Editing a nanobody against a STAS domain, one mutant at a time

The target is a STAS domain-containing protein from Planctomycetaceae.

Target sequence: MARHLKIFQVEKEPPCIFVTPLGQGASFRYADLQMESNSVRTLVADQTVPLLIIDLKNMNYFGSEFIGALITLGREKKLRGGKVAICSANPNMYDVLKGMSLFKLWPYFESRDEAIAGLSGESA

Starting nanobody, with residues numbered sequentially along the chain: QVQLQESGGGLVQAGGSLRLSCAASGNRRDLLIMGWYRQAPGKEREFVAAIVLTSMTYYADSVKGRFTISRDNAKNTVYLQMNSLKPEDTAVYYCASGYGKYWGQGTQVTVSS

Predicted starting complex, target first:
């Protein structure tokens, strides 16, 4: 099931749930971020989709509250025994997120396919 | 283009077993995750089991402990071993790949009480 929110796109394709931030220059209010993050947390808690893939393909900018939201989603999945990966950041965003040590929490991959293979421990 | 062909369905008594096969062809990326779904008459299609490559497997709660998914990458074939079958397992079983993009035609499984 794919869900269209203002800030996040969510697609459930068992065993995967894909969360794609929609940050293409669009501004959003902090209250909207908190509300959507809570809705997405409920979707991420679904144990029938144990693989959370955070797909940054559309992400061009973010604030610290946004990174906090991503960390919360990943921890929600990990609390339920799932696995988390991040993928598809453009080079500028990759450097920022690496500098913030996000990839020390969850592994990074170049694509959805590589993330899924990496979480399985096999090459794609 | 992905092609998926299910086989192995049939009629079986409750408590019995069946083994479904899904022969697949297509590019490797579209076959990374393969799985089984089922649809009973008047109900929505539901997830049964999935395998990532050859090792990482996932099951719906309703089939855990009774069904086993496995995969032979050399033959591009995915199997669903269904044991301890119940009448509520009666459905058309579909093989799927490509994150739900590609589906087989389905194979009927009927479990009589």
């Amino acid at each position: 099931m794919a869900r269209h929110l203002k800030i996040f796109q969510v697609e459930k394709e068992p065993p995967c749930i894909f969360v794609t931030p929609l940050g293409q220059g669009a501004s959003f209010r902090y209250a909207d971020l908190q509300m959507e993050s809570n809705s997405v947390r409920t979707l991420v808690a679904d144990q029938t989709v144990p693989l959370l893939i955070i797909d940054l393909k559309n992400m061009n900018y973010f604030g610290s509250e946004f990174i906090g939201a991503l960390i919360t989603l990943g921890r929600e999945k990990k609390l339920r025994g799932g696995k988390v990966a991040i993928c598809s950041a453009n080079p500028n965003m990759y450097d920022v997120l690496k500098g913030m040590s996000l990839f020390k929490l969850w592994p990074y991959f170049e694509s959805r396919d590589e993330a899924i293979a990496g979480l399985s421990g096999e090459s794609a | 283009q992905v092609q998926l062909q299910e086989s192995g369905g049939g009629l079986v008594q409750a408590g019995g077993s069946l083994r479904l096969s899904c022969a697949a062809s297509g590019n490797r990326r579209d076959l990374l995750i393969m799985g089984w779904y089922r649809q009973a008459p008047g109900k929505e299609r539901e997830f049964v089991a999935a395998i990532v490559l050859t090792s990482m497997t996932y099951y719906a709660d309703s089939v855990k402990g009774r069904f086993t998914i496995s995969r032979d990458n050399a033959k591009n074939t995915v199997y669903l071993q269904m044991n301890s079958l119940k009448p509520e397992d009666t459905a058309v079983y579909y093989c799927a790949s490509g994150y739900g993009k590609y589906w087989g035609q389905g194979t009927q499984v009927t479990v009589s009480s």

Every verdict on binding below comes from a predicted score for the interface, and the structures are likewise computed, not measured.

Mutant 1 carried T54D, in CDR2. The T54D variant, set against the parent sequence, was predicted to be a much weaker binder of the target, so the parent stayed as it was. Thr54 had made hydrogen bonds to the target's Glu122, one of them through its backbone. With Asp54 the model no longer settled on a way of docking. A likely reason is charge: Asp and Glu are both negative, and would be expected to repel each other at close range.

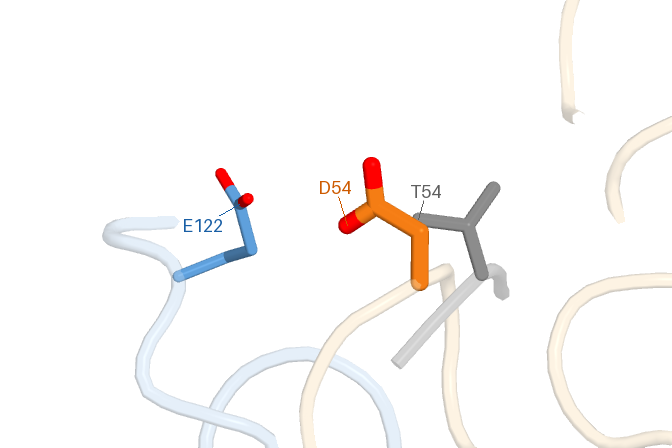
T54D in CDR2, with the old side chain in gray, the new one in orange and the target's Glu122 in blue. Here and below, any dashes link polar atoms that lie close in one sampled model; a bond that most other predictions lack is treated as absent in the text.

Mutant 2 carried Y58P, at the end of CDR2. The binder with Y58P was predicted to outbind the parent sequence, and the edit was carried forward. Tyr58 had rested against the target's Pro15, Pro50 and Leu51; Pro58 touched Thr48 and Pro50 instead. The whole pose shifted as well. Binder Arg29 came up against Ala117 and Tyr37 formed a hydrogen bond to the backbone of Pro14, while Leu32 lost Asp113. With so much moving at once, the contacts don't single out a cause.

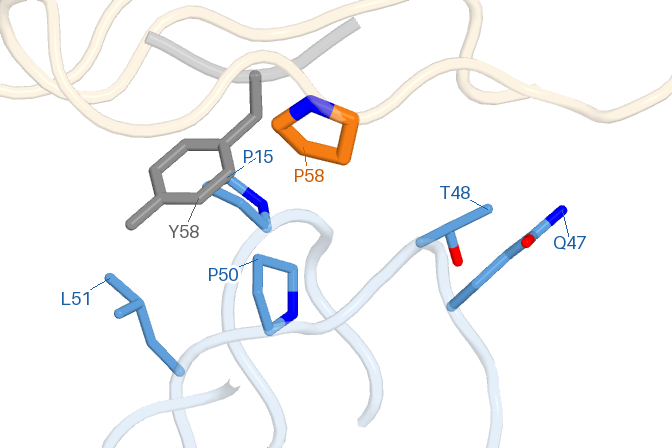
Y58P beside the target's Pro15, Gln47, Thr48, Pro50 and Leu51.

Mutant 3 carried Y99L, in CDR3. Binding to the target, given Y99L, was predicted to drop sharply, and the edit was not kept. In the parent, Tyr99 lay against the target's Cys16 and Ile116. Leu99 is also hydrophobic, yet the model found no reliable placement for this binder. The contacts don't say why.

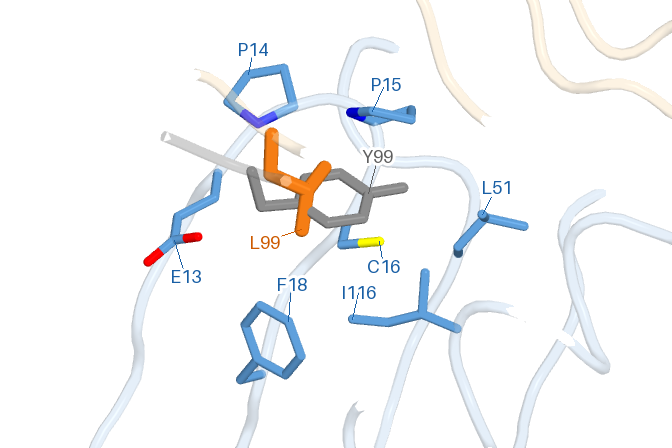
Y99L beside the target's Glu13, Pro14, Pro15, Cys16, Phe18, Leu51 and Ile116.

Mutant 4 carried A50V, in CDR2. The A50V variant, set against the parent sequence, was predicted to be a much weaker binder, and Ala50 stayed. Ala50 touched the target's Pro15. Val50 left the complex without a dependable pose. Valine is larger than alanine, so the inference is that there was little spare room beside Pro15.

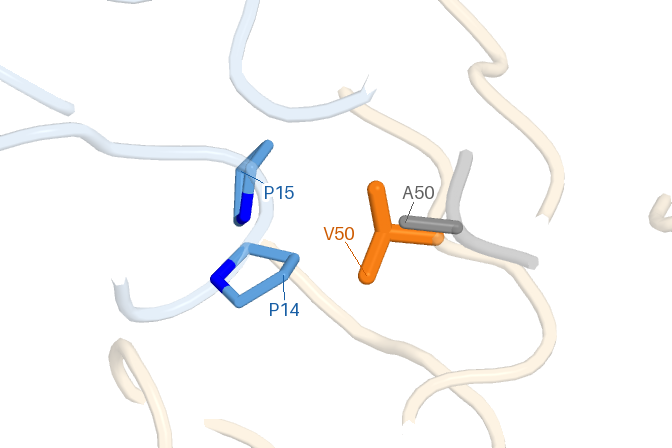
A50V beside the target's Pro14 and Pro15.

Mutant 5 carried L53R, in CDR2. The binder with L53R was predicted to outbind the parent sequence, and Arg53 joined it. Leu53 had made only slight contact with the target's Ser120 and Gly121. Arg53 formed a salt bridge with Glu122, although binder Arg29 lost its own salt bridge with Glu114. The gain probably came from placing a positive charge near a negative one, where a greasy side chain had found little to hold.

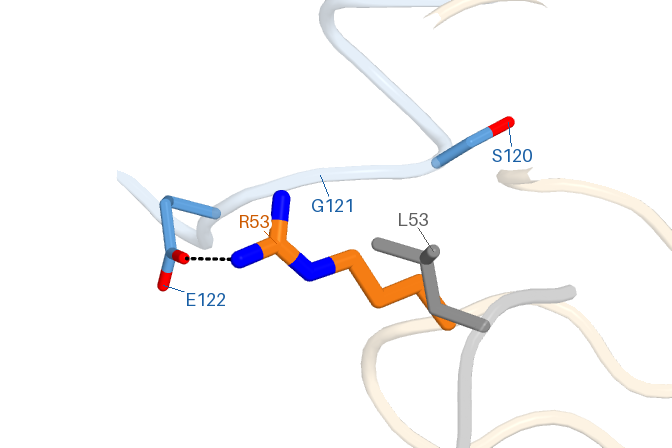
L53R beside the target's Ser120, Gly121 and Glu122.

Mutant 6 carried Y99L again, this time on a parent sequence that contained Arg53. Binding to the target, given Y99L, was now predicted to rise, and Leu99 was kept. Tyr99 had touched Cys16, Phe18 and Ile116 and formed a hydrogen bond to Asp113. Leu99 kept the three hydrophobic neighbors and gave up the hydrogen bond. Elsewhere, Pro58 gained Pro15, while Ile33 lost Ile116. L53R was the only difference between this parent and the one in mutant 3, so the effect of Y99L depended on its background, though the contacts don't show how.

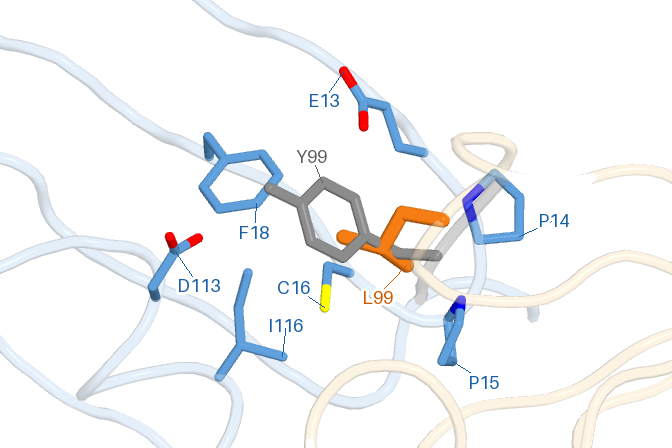
Y99L beside the target's Glu13, Pro14, Pro15, Cys16, Phe18, Asp113 and Ile116.

Mutant 7 carried T54D and P58G, both in CDR2. The double variant, set against the parent sequence, was predicted to be a much weaker binder, and neither edit was kept. Thr54 had touched Ser120 and Gly121 of the target, and Pro58 had sat against Pro15, Thr48 and Pro50. With both replaced, no trustworthy docked arrangement remained. Glycine offers no side chain to cover those loop residues, but the pair was tested together, so the loss can't be pinned on either edit.

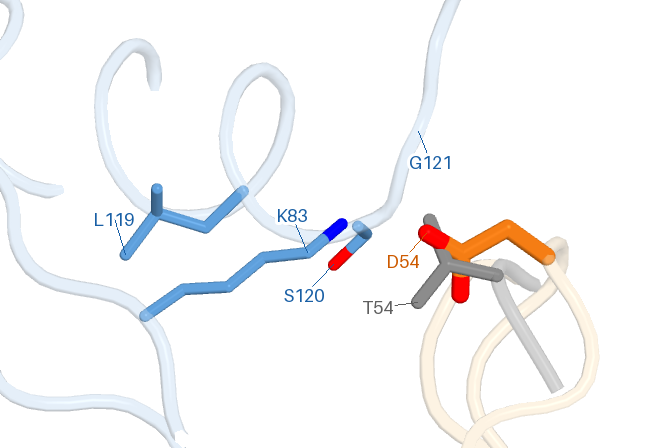
T54D, laid onto the earlier design's pose, beside the target's Lys83, Leu119, Ser120 and Gly121.

Mutant 8 carried P58L. The binder with P58L was predicted to underperform the parent sequence by a wide margin, and Pro58 stayed. Pro58 lay against the target's Pro15, Thr48 and Pro50. Leucine is hydrophobic too, yet the model lost its grip on a pose. Greasiness alone was evidently not enough here; the longer, more flexible side chain may have fitted poorly.

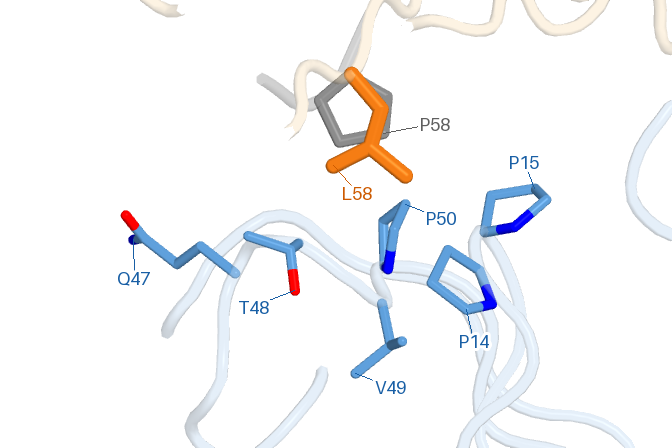
P58L beside the target's Pro14, Pro15, Gln47, Thr48, Val49 and Pro50.

Mutant 9 carried L99F, in CDR3. Binding to the target, given L99F, was predicted to drop sharply, and Leu99 stayed. Leu99 filled a hydrophobic patch made by the target's Cys16, Phe18 and Ile116. Phe99 would keep the hydrophobic character, but no convincing complex came out of the model. The likely trouble was the bulk of the aromatic ring.

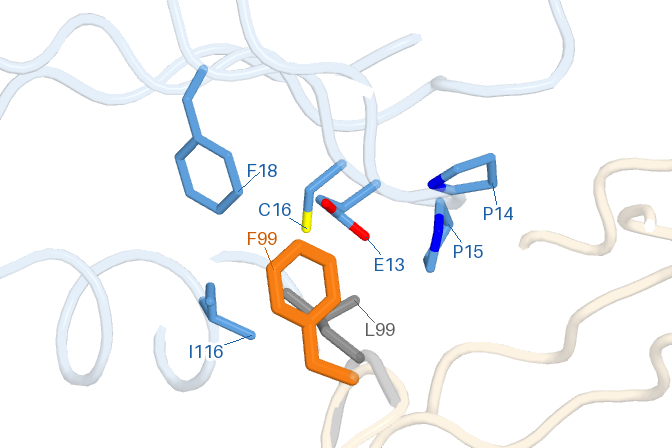
L99F beside the target's Glu13, Pro14, Pro15, Cys16, Phe18 and Ile116.

Mutant 10 carried I33F, in CDR1, and T54E, in CDR2. The double variant, set against the parent sequence, was predicted to be a much weaker binder, and both edits were dropped. Ile33 had touched the target's Pro15, and Thr54 had touched Ser120 and Gly121. One edit added an aromatic ring and the other a negative charge, and the modelled pose became unreliable. Which of them did the damage is unresolved.

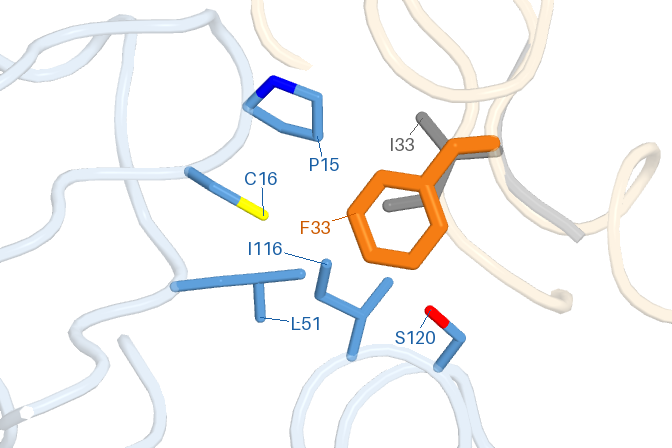
I33F, laid onto the earlier design's pose, beside the target's Pro15, Cys16, Leu51, Ile116 and Ser120.

Mutant 11 carried V52T and T54D, both in CDR2. The binder with V52T and T54D was predicted to outbind the parent sequence, and both edits were carried forward. Val52 had touched Pro15, Leu51 and Ser120; Thr52 kept only Ser120. Asp54 formed a salt bridge with the target's Lys83, a pairing of opposite charges. Binder Arg28 also gained a hydrogen bond to the backbone of Glu122, and Arg53 a backbone-to-backbone one with Ser120. This mutant alone can't divide the credit.

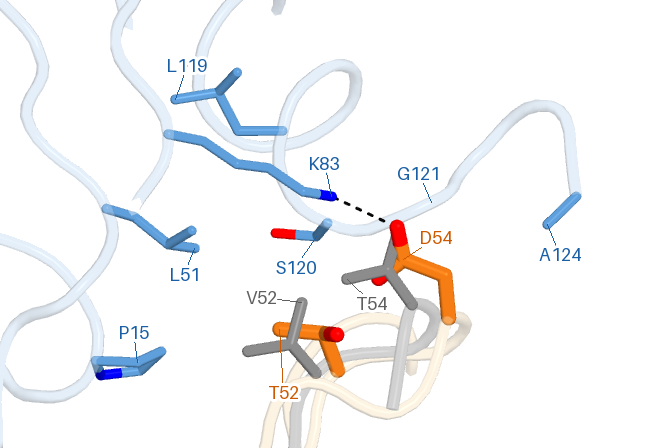
V52T and T54D beside the target's Pro15, Leu51, Lys83, Leu119, Ser120, Gly121 and Ala124.

Mutant 12 carried T52V, which restored the earlier valine while leaving Asp54 in place. Binding to the target, given T52V, was predicted to drop sharply, and Thr52 stayed. Val52 regained Pro15 and Leu51, so it touched more of the target, yet the hydrogen bonds made by Arg28 and Arg53 disappeared. Threonine and valine are close in size, which suggests that polarity mattered. The result also shows that, alongside Asp54, Thr52 was important to the prediction.

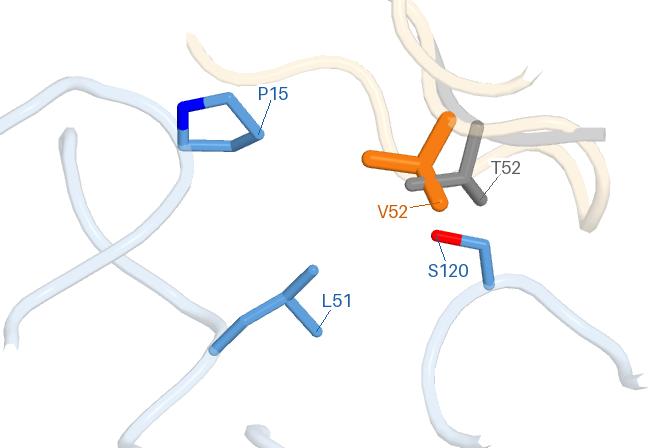
T52V beside the target's Pro15, Leu51 and Ser120.

Mutant 13 carried I33V, in CDR1, and D54E, in CDR2. The double variant, set against the parent sequence, was predicted to be a much weaker binder, and neither edit was kept. Val33 kept Pro15 but lost Ser120, as might be expected of a smaller side chain. Glu54 held the salt bridge with Lys83 and added a backbone-to-backbone hydrogen bond with Ser120. These modest changes don't explain so large a fall, nor do they separate the two edits.

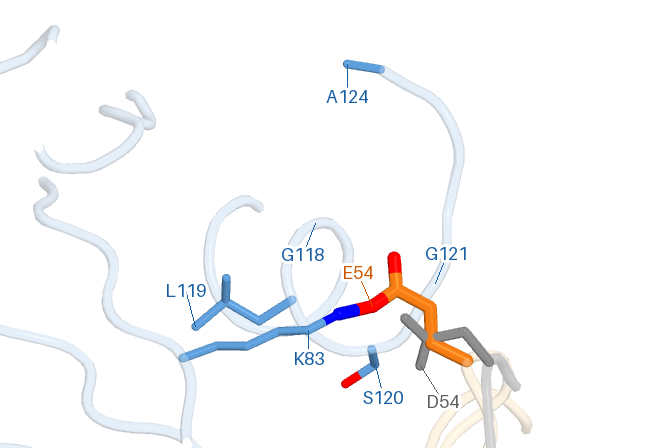
D54E beside the target's Lys83, Gly118, Leu119, Ser120, Gly121 and Ala124.

Mutant 14 carried R29A, in CDR1, and L99Q, in CDR3. The binder with R29A and L99Q was predicted to underperform the parent sequence by a wide margin, and both positions stayed as they were. Arg29 had formed salt bridges with the target's Glu114 and Glu122, and Ala29 made no lasting contact. Gln99 kept Ile116 but lost Cys16 and Phe18. Losing a charge and putting a polar group on a hydrophobic patch are both plausible causes, but their shares are unknown.

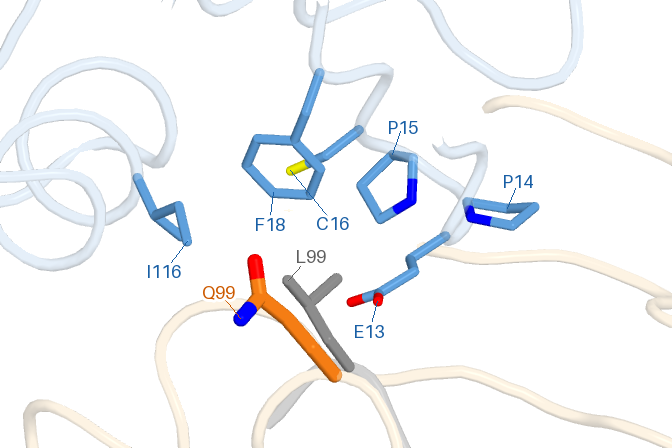
L99Q beside the target's Glu13, Pro14, Pro15, Cys16, Phe18 and Ile116.

Mutant 15 carried P58S. Binding to the target, given P58S, was predicted to stay about level, and the parent sequence kept its proline. Ser58 still touched Pro15 and Thr48 and lost Pro50, but its side chain formed a hydrogen bond to the backbone of Thr48. That new polar contact may have offset the lost one.

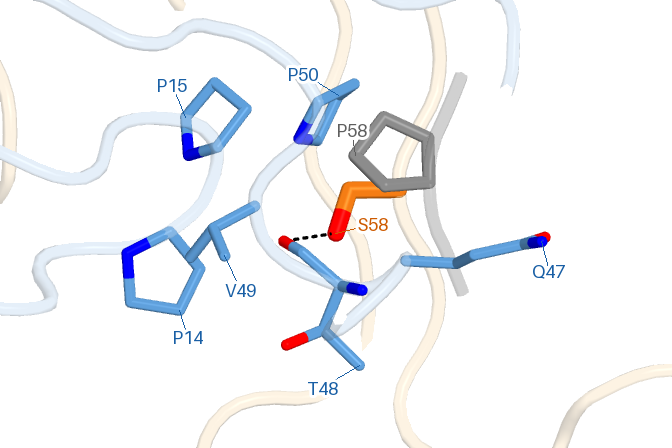
P58S beside the target's Pro14, Pro15, Gln47, Thr48, Val49 and Pro50.

Mutant 16 carried T52I. The T52I variant, set against the parent sequence, was predicted to be a much weaker binder, and Thr52 stayed. Ile52 reached Pro15, Leu51 and Ser120, just as Val52 had. Meanwhile Arg29 lost its salt bridges with Glu114 and Glu122, and Arg28 lost its hydrogen bond. Once more a hydrophobic residue at 52 gained contacts of its own while polar ones nearby vanished.

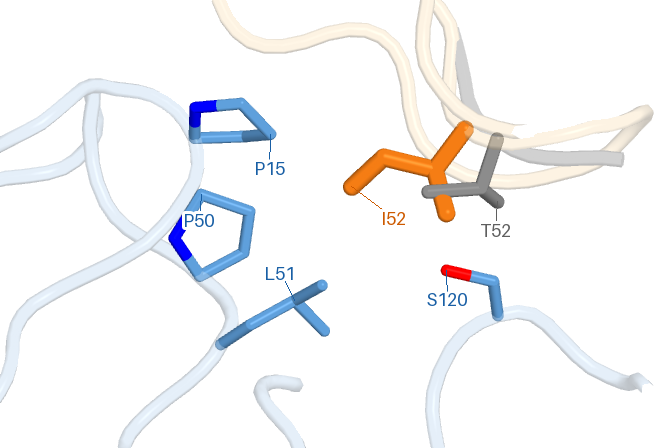
T52I beside the target's Pro15, Pro50, Leu51 and Ser120.

Mutant 17 carried L32F, in CDR1, and L99Y, in CDR3. The binder with L32F and L99Y was predicted to underperform the parent sequence by a wide margin, and neither edit was kept. Phe32 touched the same target residues as Leu32, Ala117 and Glu122. Tyr99 exchanged Cys16 for Glu13, and Arg29 lost its salt bridge with Glu114. An aromatic ring at 99 is a reasonable suspect, but the pair leaves that unproven.

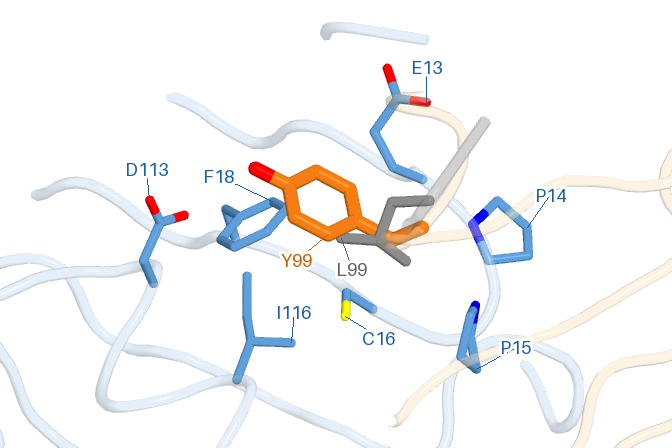
L99Y beside the target's Glu13, Pro14, Pro15, Cys16, Phe18, Asp113 and Ile116.

Mutant 18 carried L99M. Binding to the target, given L99M, was predicted to stay about level, and Leu99 was retained. Met99 kept Cys16 and Ile116, lost Phe18, and picked up Glu13 and Pro15. Methionine is hydrophobic and not aromatic, like leucine, which probably explains the similar result.

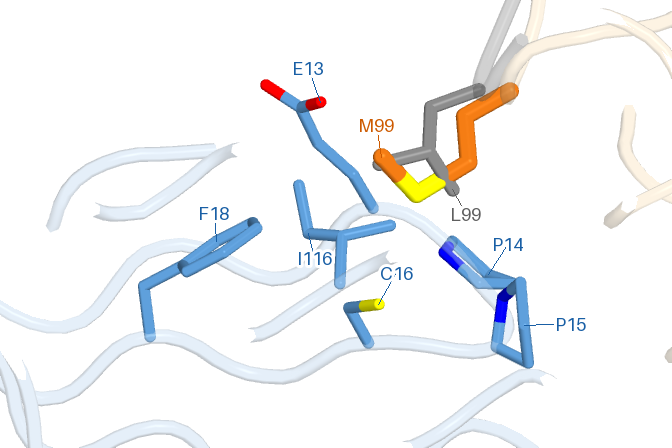
L99M beside the target's Glu13, Pro14, Pro15, Cys16, Phe18 and Ile116.

Mutant 19 carried D54G. The D54G variant, set against the parent sequence, was predicted to be an equivalent binder, and Asp54 stayed. Gly54 gave up the salt bridge with Lys83 and the contact with Gly121, but gained a backbone-to-backbone hydrogen bond with Ser120. That exchange may account for the level result, and it suggests that the salt bridge was not essential.

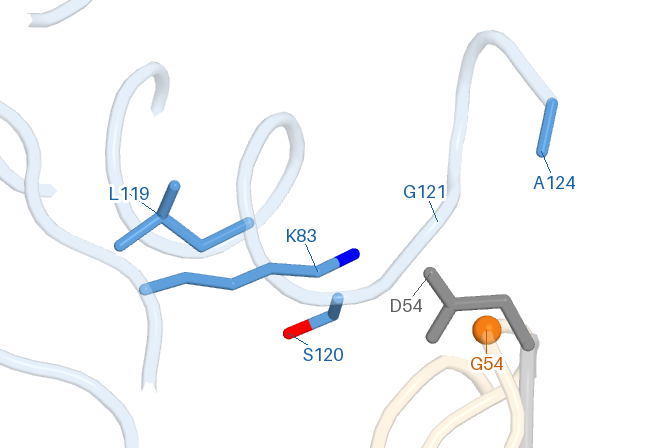
D54G beside the target's Lys83, Leu119, Ser120, Gly121 and Ala124.

The best design was therefore mutant 11, which combined Y58P, L53R, Y99L, V52T and T54D. It was predicted to bind far more strongly than the starting nanobody.

Final sequence: QVQLQESGGGLVQAGGSLRLSCAASGNRRDLLIMGWYRQAPGKEREFVAAITRDSMTPYADSVKGRFTISRDNAKNTVYLQMNSLKPEDTAVYYCASGLGKYWGQGTQVTVSS

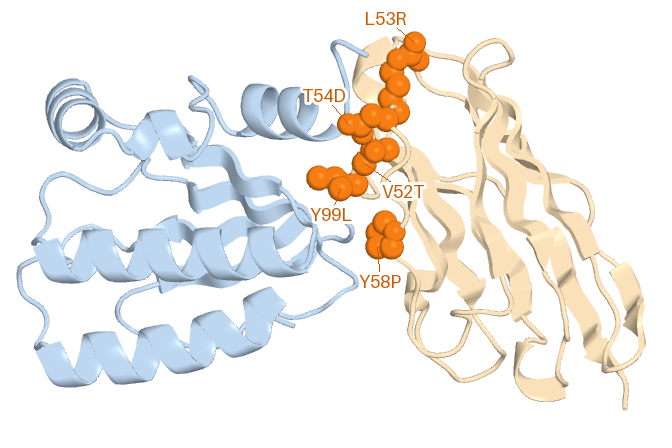
The whole final complex, with the target in pale blue, the binder in pale orange, and the side chains that differ from the start as orange spheres.

What does this target want from a binder? At position 99, facing Cys16, Phe18 and Ile116, the predictions favor a hydrophobic side chain without a ring. Leucine and methionine did equally well and phenylalanine failed, while tyrosine and glutamine failed only in company with other edits. Even leucine needed the right background, since it failed before Arg53 was present.

In CDR2, the predictions favor threonine at 52, beside Ser120, over valine or isoleucine, even though those two touched more of the target. At 50, next to Pro15, alanine suited and valine did not. At 58, near Pro15, Thr48 and Pro50, proline and serine were level, tyrosine was weaker and leucine much weaker; glycine was tried only alongside T54D.

Charge needs care. The target's Glu114 and Glu122 appear to welcome arginine: Arg53 improved on leucine, and Arg29 made salt bridges with both in the final model, though its removal was tested only together with L99Q. Position 54 was more forgiving in the final background, where aspartate and glycine were level. Aspartate there failed in the starting design, however, and glutamate failed in both pairs that included it. The broad advice is to avoid bulk beside Pro15, aromatic rings at 99 and hydrophobic residues at 52, and to retest an edit when its surroundings change.